# Recognition of a Micromonospora cupin by a helical minibinder

The target is a cupin type-2 domain-containing protein from Micromonospora: MQSTNPATTSGVATFDHWYDFTEGGPVHRALLPFPSTAPAPFEVARWSVAPNTSNDLDVHRSREVWIIVSGTGTLTFADQTGVLRAGDVAAFDSRVPHQIRNDGPDPLVAISVYWLQADD

The starting design is an 89-residue minibinder: SNEILFKVLEGMFDLSQNKPPEEKDPDDYGQQLEAQAEQARELLRLAEQIPNPKVRNALLAILQHFLDWLEKALEKHKKKKKKKKKKKK

Computed backbone of the complex, before any changes:
């Protein structure tokens, strides 16, 4: 698979440059089209991955941020890999495939914030 | 320090569970927009105190974007109501 997204080329250190990691980044001025009948334009979820397991490969229209609460995991996104630890943040643009594996002895616990933007 | 983060995330969860505003009831719609905007402003103030800059910046961006949308929707709503009540002098 060819990498066409600079955000997928480096490990944990590049997450410190979140805005350079994805075009538009989390600070952008695009107006979201919020339907008048919809709830707030984002969802929050807490989830975990048991030791020596992986979650399912996930691909969806929503953009998503993972905030790692505890444990460690090996993230695979767009055919690249990186290690996430407590305090790390990963961000996925619309329809970027992502999956995380927990090879450690403790549960990997994370919180997701995900949302739809215009043109998603 | 994680206490502030969890308060912000819990508040964002509460916002995500709010009942959708119904434009068919203009008074309820406006009140819901105002309440959500106040909630978002409070969460922005809390999120500025998050120590981890990667987490702080991500959550501030999402909350600010949502607040900007709410404020524009509220201004549009107030403008629409003023036009409907406008009378010839």
């Amino acid at each position: 698979m060819q990498s066409t997204n600079p955000a997928t080329t480096s490990g944990v250190a590049t997450f410190d440059h979140w805005y350079d990691f994805t075009e538009g980044g989390p600070v952008h001025r695009a107006l979201l089209p919020f339907p008048s009948t919809a709830p707030a334009p984002f969802e929050v979820a807490r989830w975990s991955v048991a030791p020596n397991t992986s979650n399912d490969l996930d691909v969806h229209r929503s953009r998503e941020v993972w905030i790692i609460v505890s444990g460690t995991g090996t993230l695979t996104f767009a055919d690249q890999t990186g290690v996430l630890r407590a305090g790390d943040v990963a961000a996925f643009d619309s329809r970027v495939p992502h999956q995380i594996r927990n090879d450690g002895p403790d549960p990997l616990v994370a919180i997701s914030v995900y949302w739809l933007q215009a043109d998603d | 320090s994680n206490e502030i983060l969890f308060k912000v995330l819990e508040g964002m969860f509460d916002l995500s569970q709010n009942k959708p505003p119904e434009e068919k009831d203009p008074d309820d719609y406006g009140q819901q927009l105002e309440a959500q905007a106040e909630q978002a402003r409070e969460l922005l103030r809390l999120a500025e105190q998050i120590p981890n800059p990667k987490v702080r910046n991500a959550l501030l961006a999402i909350l600010q974007h949502f607040l900007d949308w709410l404020e524009k929707a509220l201004e549009k709503h107030k403008k629409k109501k003023k036009k409907k009540k406008k009378k010839k002098k």

The site is largely hydrophobic. The target's strands present Val44, Ile67, Val89, Ile111, Val113 and Trp115, beside a loop carrying Ala40, Pro41 and Phe42. Binder helices 1 and 3 lie against this surface, and target Gly87 and Asp88 provide polar contacts.

However plausible, the structures and binding effects described here are predictions, not measurements. Each trial makes substitutions in the baseline, the best binder so far.

## Trial 1

The substitution is phenylalanine 66 to glycine, in helix 3, where the ring rests on target Ala40, Pro41 and Phe42. The variant is predicted to perform far better than the starting design and becomes the baseline. Gly66 only grazes target Pro41 and Phe42, so removing the ring may let the helix settle more comfortably against the loop.

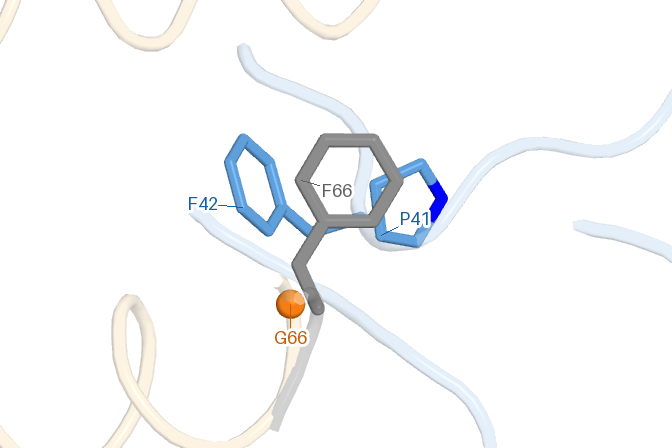
Phenylalanine 66 to glycine near target Pro41 and Phe42, with the old binder laid onto the new pose (old side chain gray, new residue orange, target blue). Here and below, any dashes link polar atoms that lie close in one sampled model; a bond that most other predictions lack is treated as absent in the text.

## Trial 2

This trial combines glutamate 10 to isoleucine, isoleucine 62 to valine and tryptophan 69 to histidine. Glu10, in helix 1, has no lasting target contact. In helix 3, Ile62 meets target Phe42, Val65, Val113 and Trp115, while Trp69 covers target Pro39, Ala40 and Pro41. Predicted binding falls far below the baseline, which stands.

In a shifted pose, Ile10 finds no steady partner, Val62 keeps target Phe42 and Trp115, and His69 keeps only target Pro39. Reduced hydrophobic cover is a plausible cause, though no substitution is isolated.

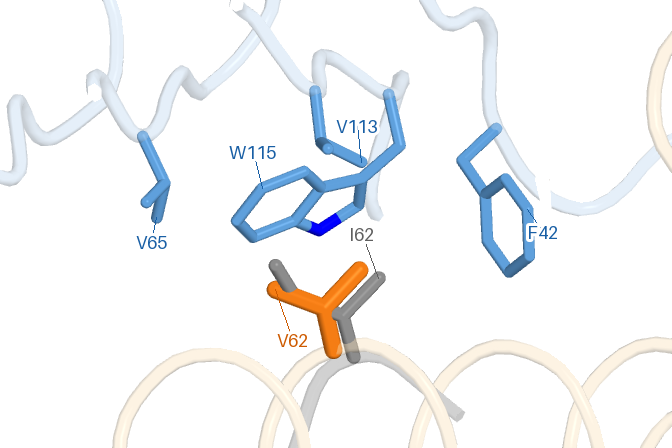
Isoleucine 62 to valine, with target Phe42, Val65, Val113 and Trp115.

## Trial 3

The substitutions are glutamate 10 to tryptophan, phenylalanine 13 to threonine and leucine 59 to phenylalanine. Glu10 lacks a steady partner, Phe13 in helix 1 touches target Phe15 and Val44, and Leu59 in helix 3 touches target Ile67. The modelled grip loosens greatly, and the variant is dropped. No reliable pose emerges, so contacts cannot explain the loss.

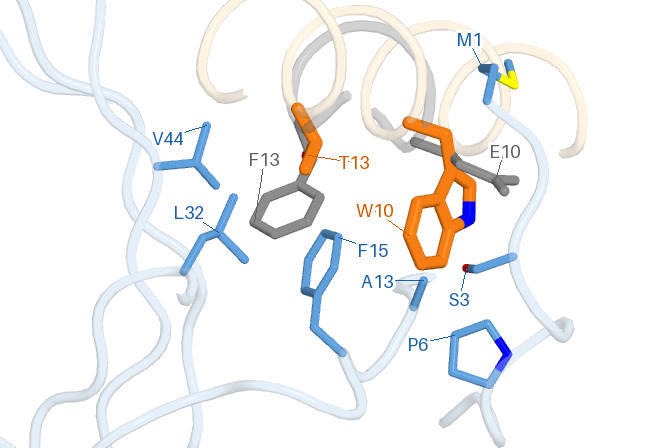
Glutamate 10 to tryptophan and phenylalanine 13 to threonine, with target residues including Phe15, Leu32 and Val44.

## Trial 4

Phenylalanine 6 to histidine accompanies isoleucine 62 to valine and tryptophan 69 to phenylalanine. Phe6, in helix 1, brushes target Val12, Phe15, Val69 and Ile111. Ile62 sits among target Phe42, Val65, Val113 and Trp115, and Trp69 lies along the target loop. The modelled complex is stabilized, and all three enter the baseline.

The pose shifts, leaving His6 without steady contact. Val62 gives up only target Val65, and Phe69 still spans target Pro39, Ala40 and Pro41. Valine is thus acceptable at 62 in this setting, but the gain belongs to the set.

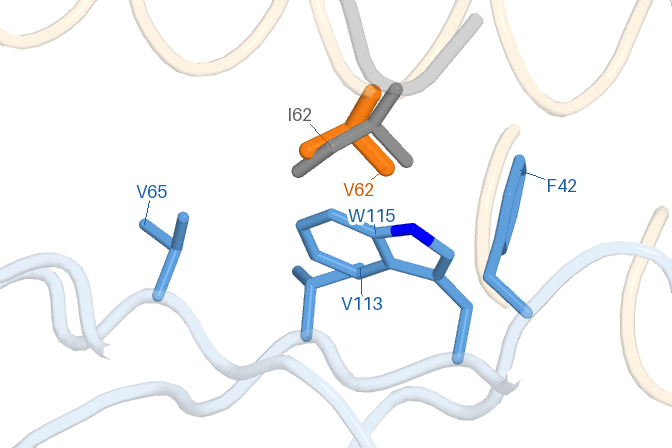
Isoleucine 62 to valine, among target Phe42, Val65, Val113 and Trp115.

## Trial 5

Glutamate 10 to lysine reverses a charge that has no steady target partner. The variant is predicted to perform on par with the baseline and is not adopted. Although the pose moves, Lys10 also stays free, which probably explains the indifference.

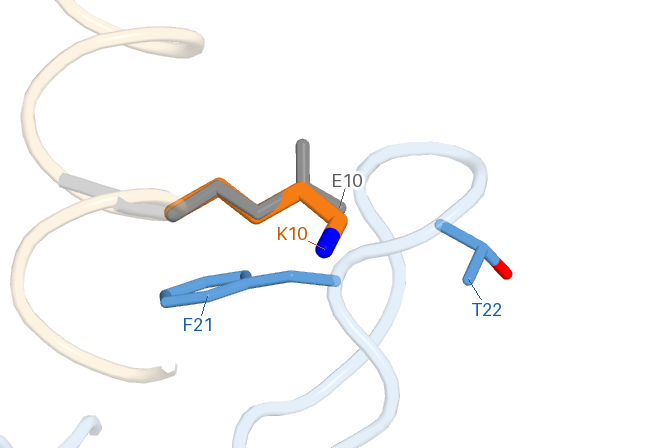
Glutamate 10 to lysine, with target Phe21 and Thr22 and the old binder laid onto the new pose.

## Trial 6

Glycine 66 to tryptophan replaces a residue that lightly touches target Pro41 and Phe42. Computed binding drops steeply, and Gly66 stays. The variant cannot be placed with confidence, but together with trial 1 the result suggests that a large ring here crowds the target loop.

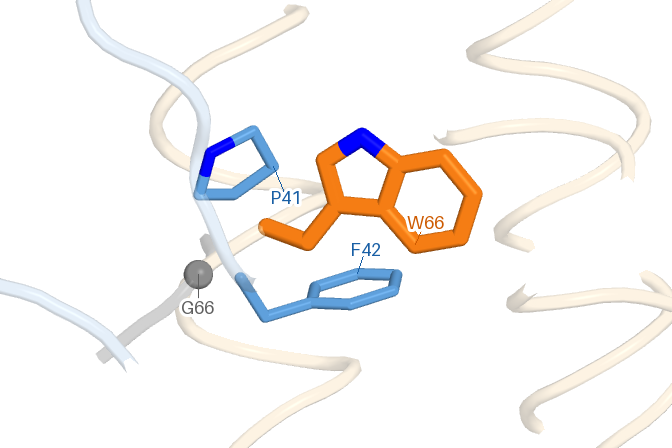
Glycine 66 to tryptophan, with target Pro41 and Phe42.

## Trial 7

The substitutions are phenylalanine 13 to tryptophan, serine 16 to methionine and asparagine 52 to leucine. In helix 1, Phe13 contacts target Val44 and Ser16 contacts target Phe42. Asn52, in a binder loop, hydrogen-bonds to the backbone of target Gly87. The predicted grip is far looser, and the baseline holds.

There is no dependable pose. Leucine's side chain cannot make the hydrogen bond, and the larger residues may crowd helix 1 off the target, but these possibilities cannot be separated.

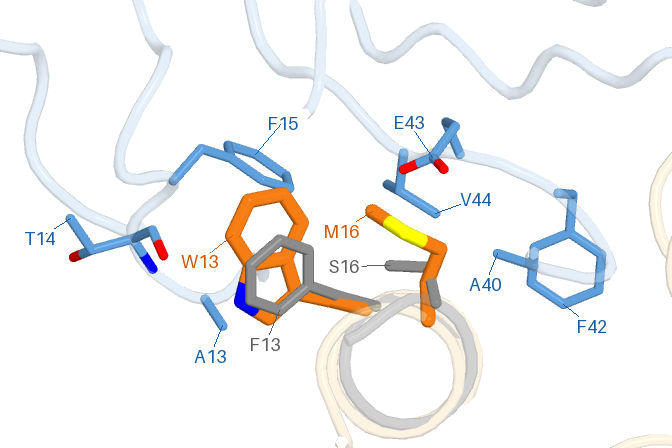
Phenylalanine 13 to tryptophan and serine 16 to methionine, laid onto the earlier pose near target Phe15, Phe42 and Val44.

## Trial 8

This trial joins leucine 15 to isoleucine, lysine 54 to glutamate and phenylalanine 69 to leucine. Leu15, in helix 1, touches target Phe42. Lys54, in helix 3, forms a salt bridge with target Asp88 and leans on target Val89, while Phe69 spans the target loop. The modelled complex is destabilized, and none is kept.

In the altered pose, Ile15 meets target Pro41 and Phe42, Glu54 meets target Pro6 and Val89 without the salt bridge, and Leu69 reaches only target Pro41. Binder His65 loses its hydrogen bond to that proline's backbone. These losses apparently outweigh new packing, such as that of binder Phe13 on target Trp18.

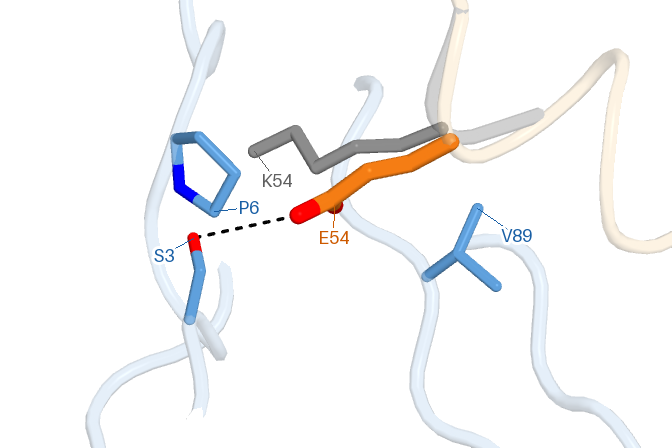
Lysine 54 to glutamate, with target Ser3, Pro6 and Val89 and the old binder laid onto the new pose.

## Trial 9

Phenylalanine 13 to valine changes a neighbour of target Val44. Predicted performance roughly matches the baseline, which is retained. As the binder shifts, Val13 touches target Phe15, Trp18 and Val44, and binder Gln17 hydrogen-bonds to target His17. The new contacts may compensate for the missing ring.

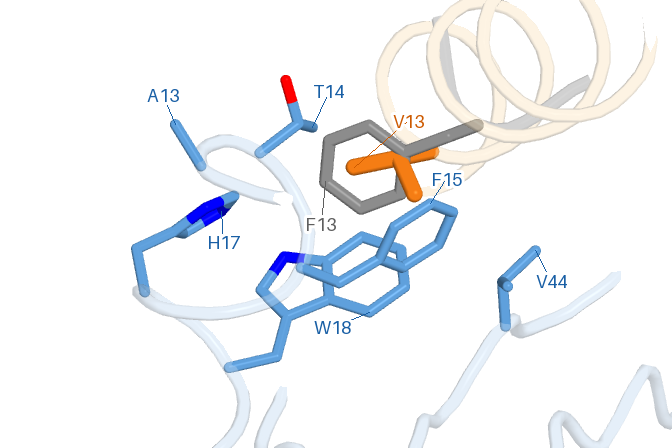
Phenylalanine 13 to valine, with target residues including Phe15, His17, Trp18 and Val44.

## Trial 10

Phenylalanine 69 to leucine now comes alone, at the ring covering target Pro39, Ala40 and Pro41. Predicted binding is sharply down, so Phe69 stays.

Leu69 retains only target Pro41, and binder His65 again loses its hydrogen bond as the pose moves, despite some new packing elsewhere. A broad ring seems better suited to lying along this proline-rich loop. The contacts do not clearly explain why trial 8, which includes this substitution, suffers less.

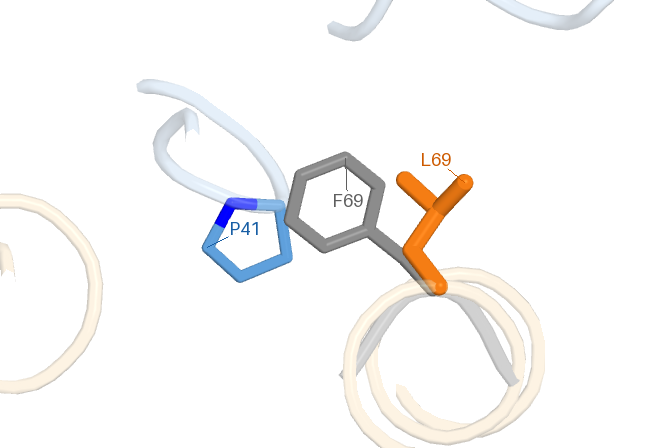
Phenylalanine 69 to leucine beside target Pro41, with the old binder laid onto the new pose.

## Trial 11

Methionine 12 to proline alters a helix 1 residue lying against target Phe42 and Val113. The computed grip weakens drastically, and the substitution is discarded. No trustworthy pose is found. Proline lacks both methionine's reach and a backbone amide hydrogen, so it probably costs packing and distorts the helix.

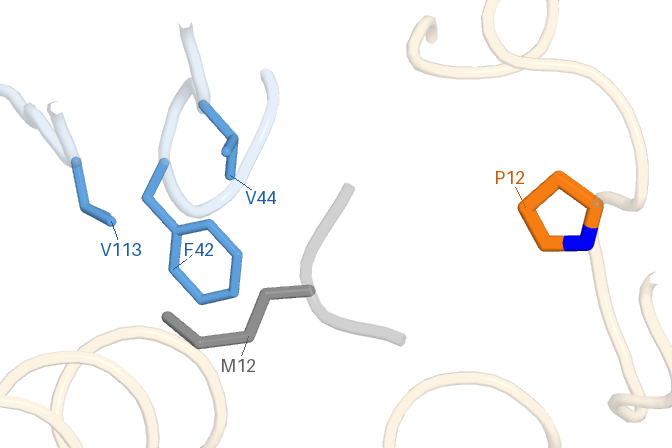
Methionine 12 to proline, laid onto the earlier pose with target Phe42, Val44 and Val113.

## Trial 12

Lysine 54 to phenylalanine replaces the partner of target Asp88 and Val89. The modelled complex is strongly destabilized, leaving the baseline unchanged. In a shifted pose, Phe54 merely skims target Val89. The ring apparently replaces neither lysine's charge nor the packing of its flexible stem.

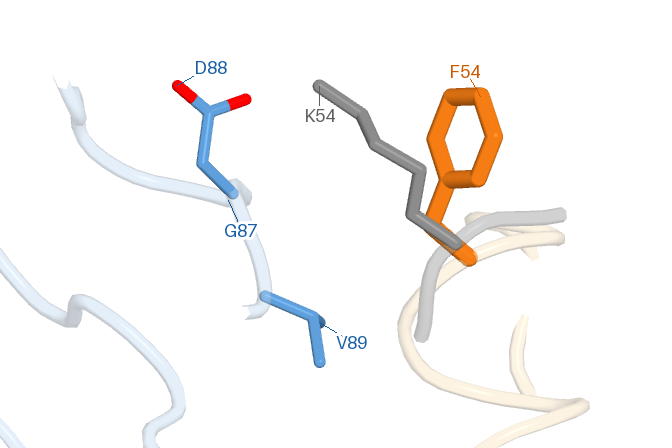
Lysine 54 to phenylalanine, with target Gly87, Asp88 and Val89.

## Trial 13

The substitutions are glutamate 10 to isoleucine, serine 16 to glycine and lysine 54 to tyrosine. Glu10 has no regular contact, Ser16 touches target Phe42, and Lys54 engages target Asp88 and Val89. The variant is predicted to perform far worse than the baseline and is set aside.

After the binder moves, Ile10 meets target Phe21, Gly16 grazes target Ala40, Phe42 and Glu43, and Tyr54 keeps target Val89. Both the lost salt bridge and the thinner packing at 16 may contribute.

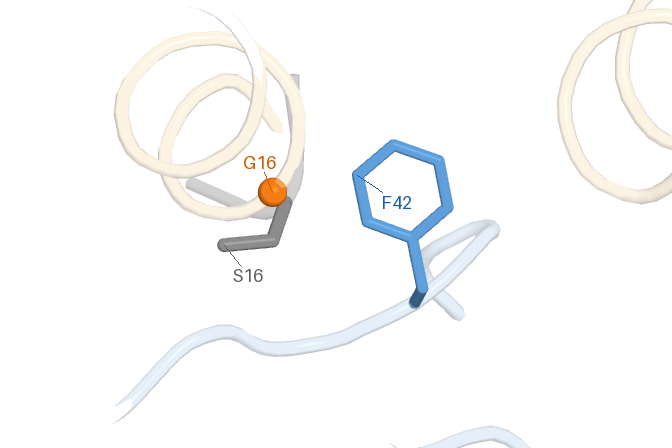
Serine 16 to glycine beside target Phe42, with the old binder laid onto the new pose.

## Trial 14

Phenylalanine 13 to glycine comes with lysine 19 to proline and phenylalanine 69 to valine. Phe13 touches target Val44, Lys19 in a binder loop touches target Ala40, and Phe69 covers target Pro39 through Pro41. Expected binding is far lower, and the baseline stands.

The pose changes: Gly13 scarcely reaches target Val44, Pro19 rests on target Ala38, and Val69 keeps only target Pro41. Removing two rings plausibly buries less hydrophobic surface, though each substitution's share is unknown.

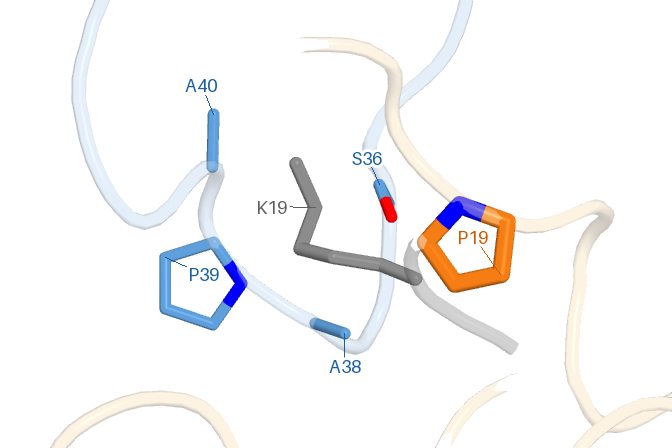
Lysine 19 to proline, with target Ser36, Ala38, Pro39 and Ala40.

## Trial 15

Lysine 54 to methionine puts a neutral chain of similar shape at the contact with target Asp88 and Val89. The predicted grip loosens, and Lys54 is retained. In a shifted pose, Met54 preserves packing against target Val89 but forms no salt bridge. This suggests that the charge itself matters, and that a flexible chain fits better than phenylalanine's ring.

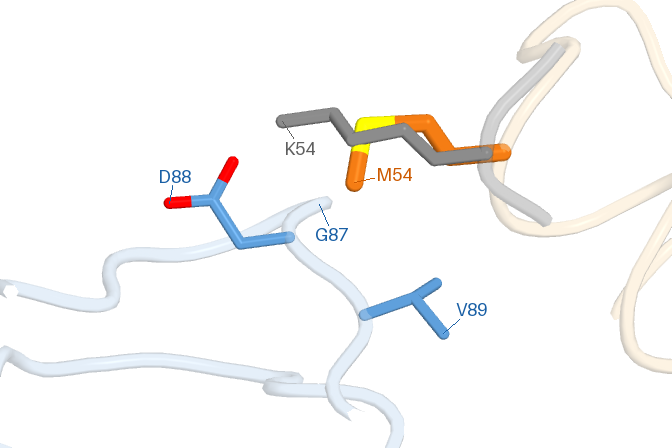
Lysine 54 to methionine, with target Gly87, Asp88 and Val89.

## Trial 16

Leucine 5 to methionine changes a helix 1 residue with no persistent target contact. The modelled complex is stabilized, and the variant becomes the baseline. Met5 just brushes target Ile67, against which binder Leu9 now also packs. The benefit may come more from the accompanying shift in pose than from methionine's own light contact.

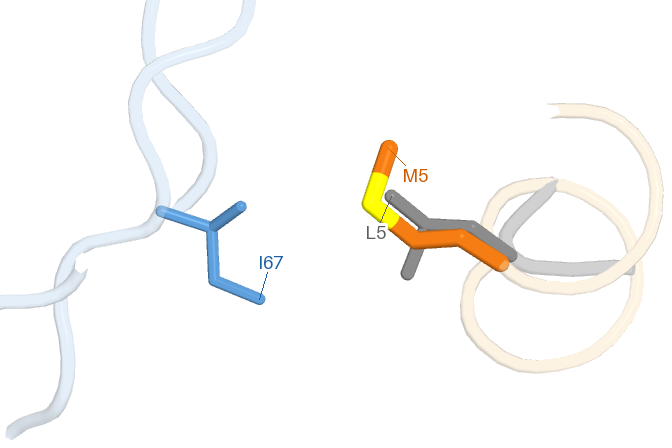
Leucine 5 to methionine near target Ile67, with the old binder laid onto the new pose.

## Trial 17

Leucine 70 to phenylalanine alters a helix 3 residue resting on target Pro41. The variant is predicted to perform worse than the baseline and is not kept. Phe70 maintains that contact, but the pose shifts. Binder Asn18 and His65 gain packing on the target loop, while binder Leu63 leaves target Phe42. The larger ring may lever that part of the helix away.

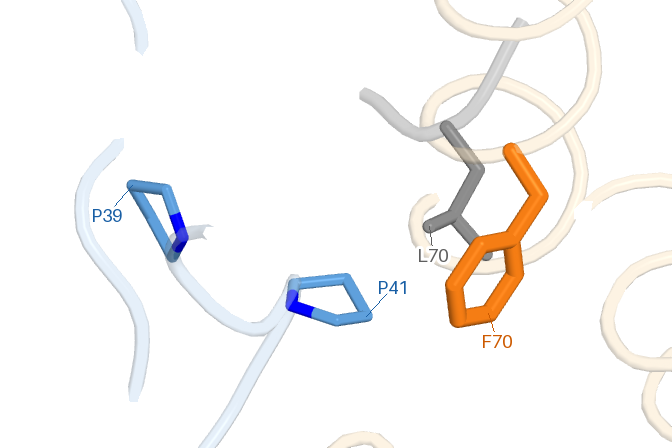
Leucine 70 to phenylalanine, with target Pro39 and Pro41.

## The resulting design and the target's preferences

The best design overall comes from trial 16: SNEIMHKVLEGMFDLSQNKPPEEKDPDDYGQQLEAQAEQARELLRLAEQIPNPKVRNALLAVLQHGLDFLEKALEKHKKKKKKKKKKKK

It carries leucine 5 to methionine, phenylalanine 6 to histidine, isoleucine 62 to valine, phenylalanine 66 to glycine and tryptophan 69 to phenylalanine. It is predicted to bind far better than the starting design, with a confidently modelled interface.

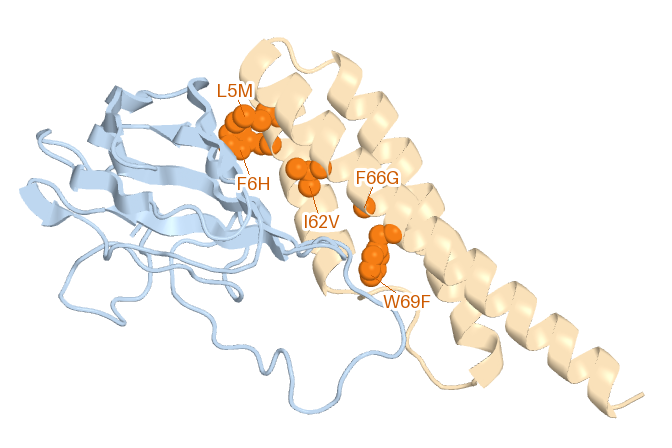
The final complex, with the target pale blue, the binder pale orange and side chains that differ from the start as orange spheres.

The predictions favor a largely hydrophobic face across two helices. Binder Met12, Leu15, Ser16, Val62 and Leu63 surround target Phe42, while binder Leu9, Phe13, Val55 and Leu59 cover the strands, although most of these are never varied alone. Valine serves about as well as phenylalanine at 13, methionine is preferred to leucine at 5, and position 10 accepts either charge.

Along the target loop, the predictions favor glycine at binder position 66, a broad aromatic ring at 69 and leucine over phenylalanine at 70. They also favor lysine at 54, paired with target Asp88, and the best design retains hydrogen bonds from Asn52 and His65 to the target backbone. The changes they count against are large rings at 66, a smaller aliphatic chain at 69, proline at 12 and loss of the positive charge at 54.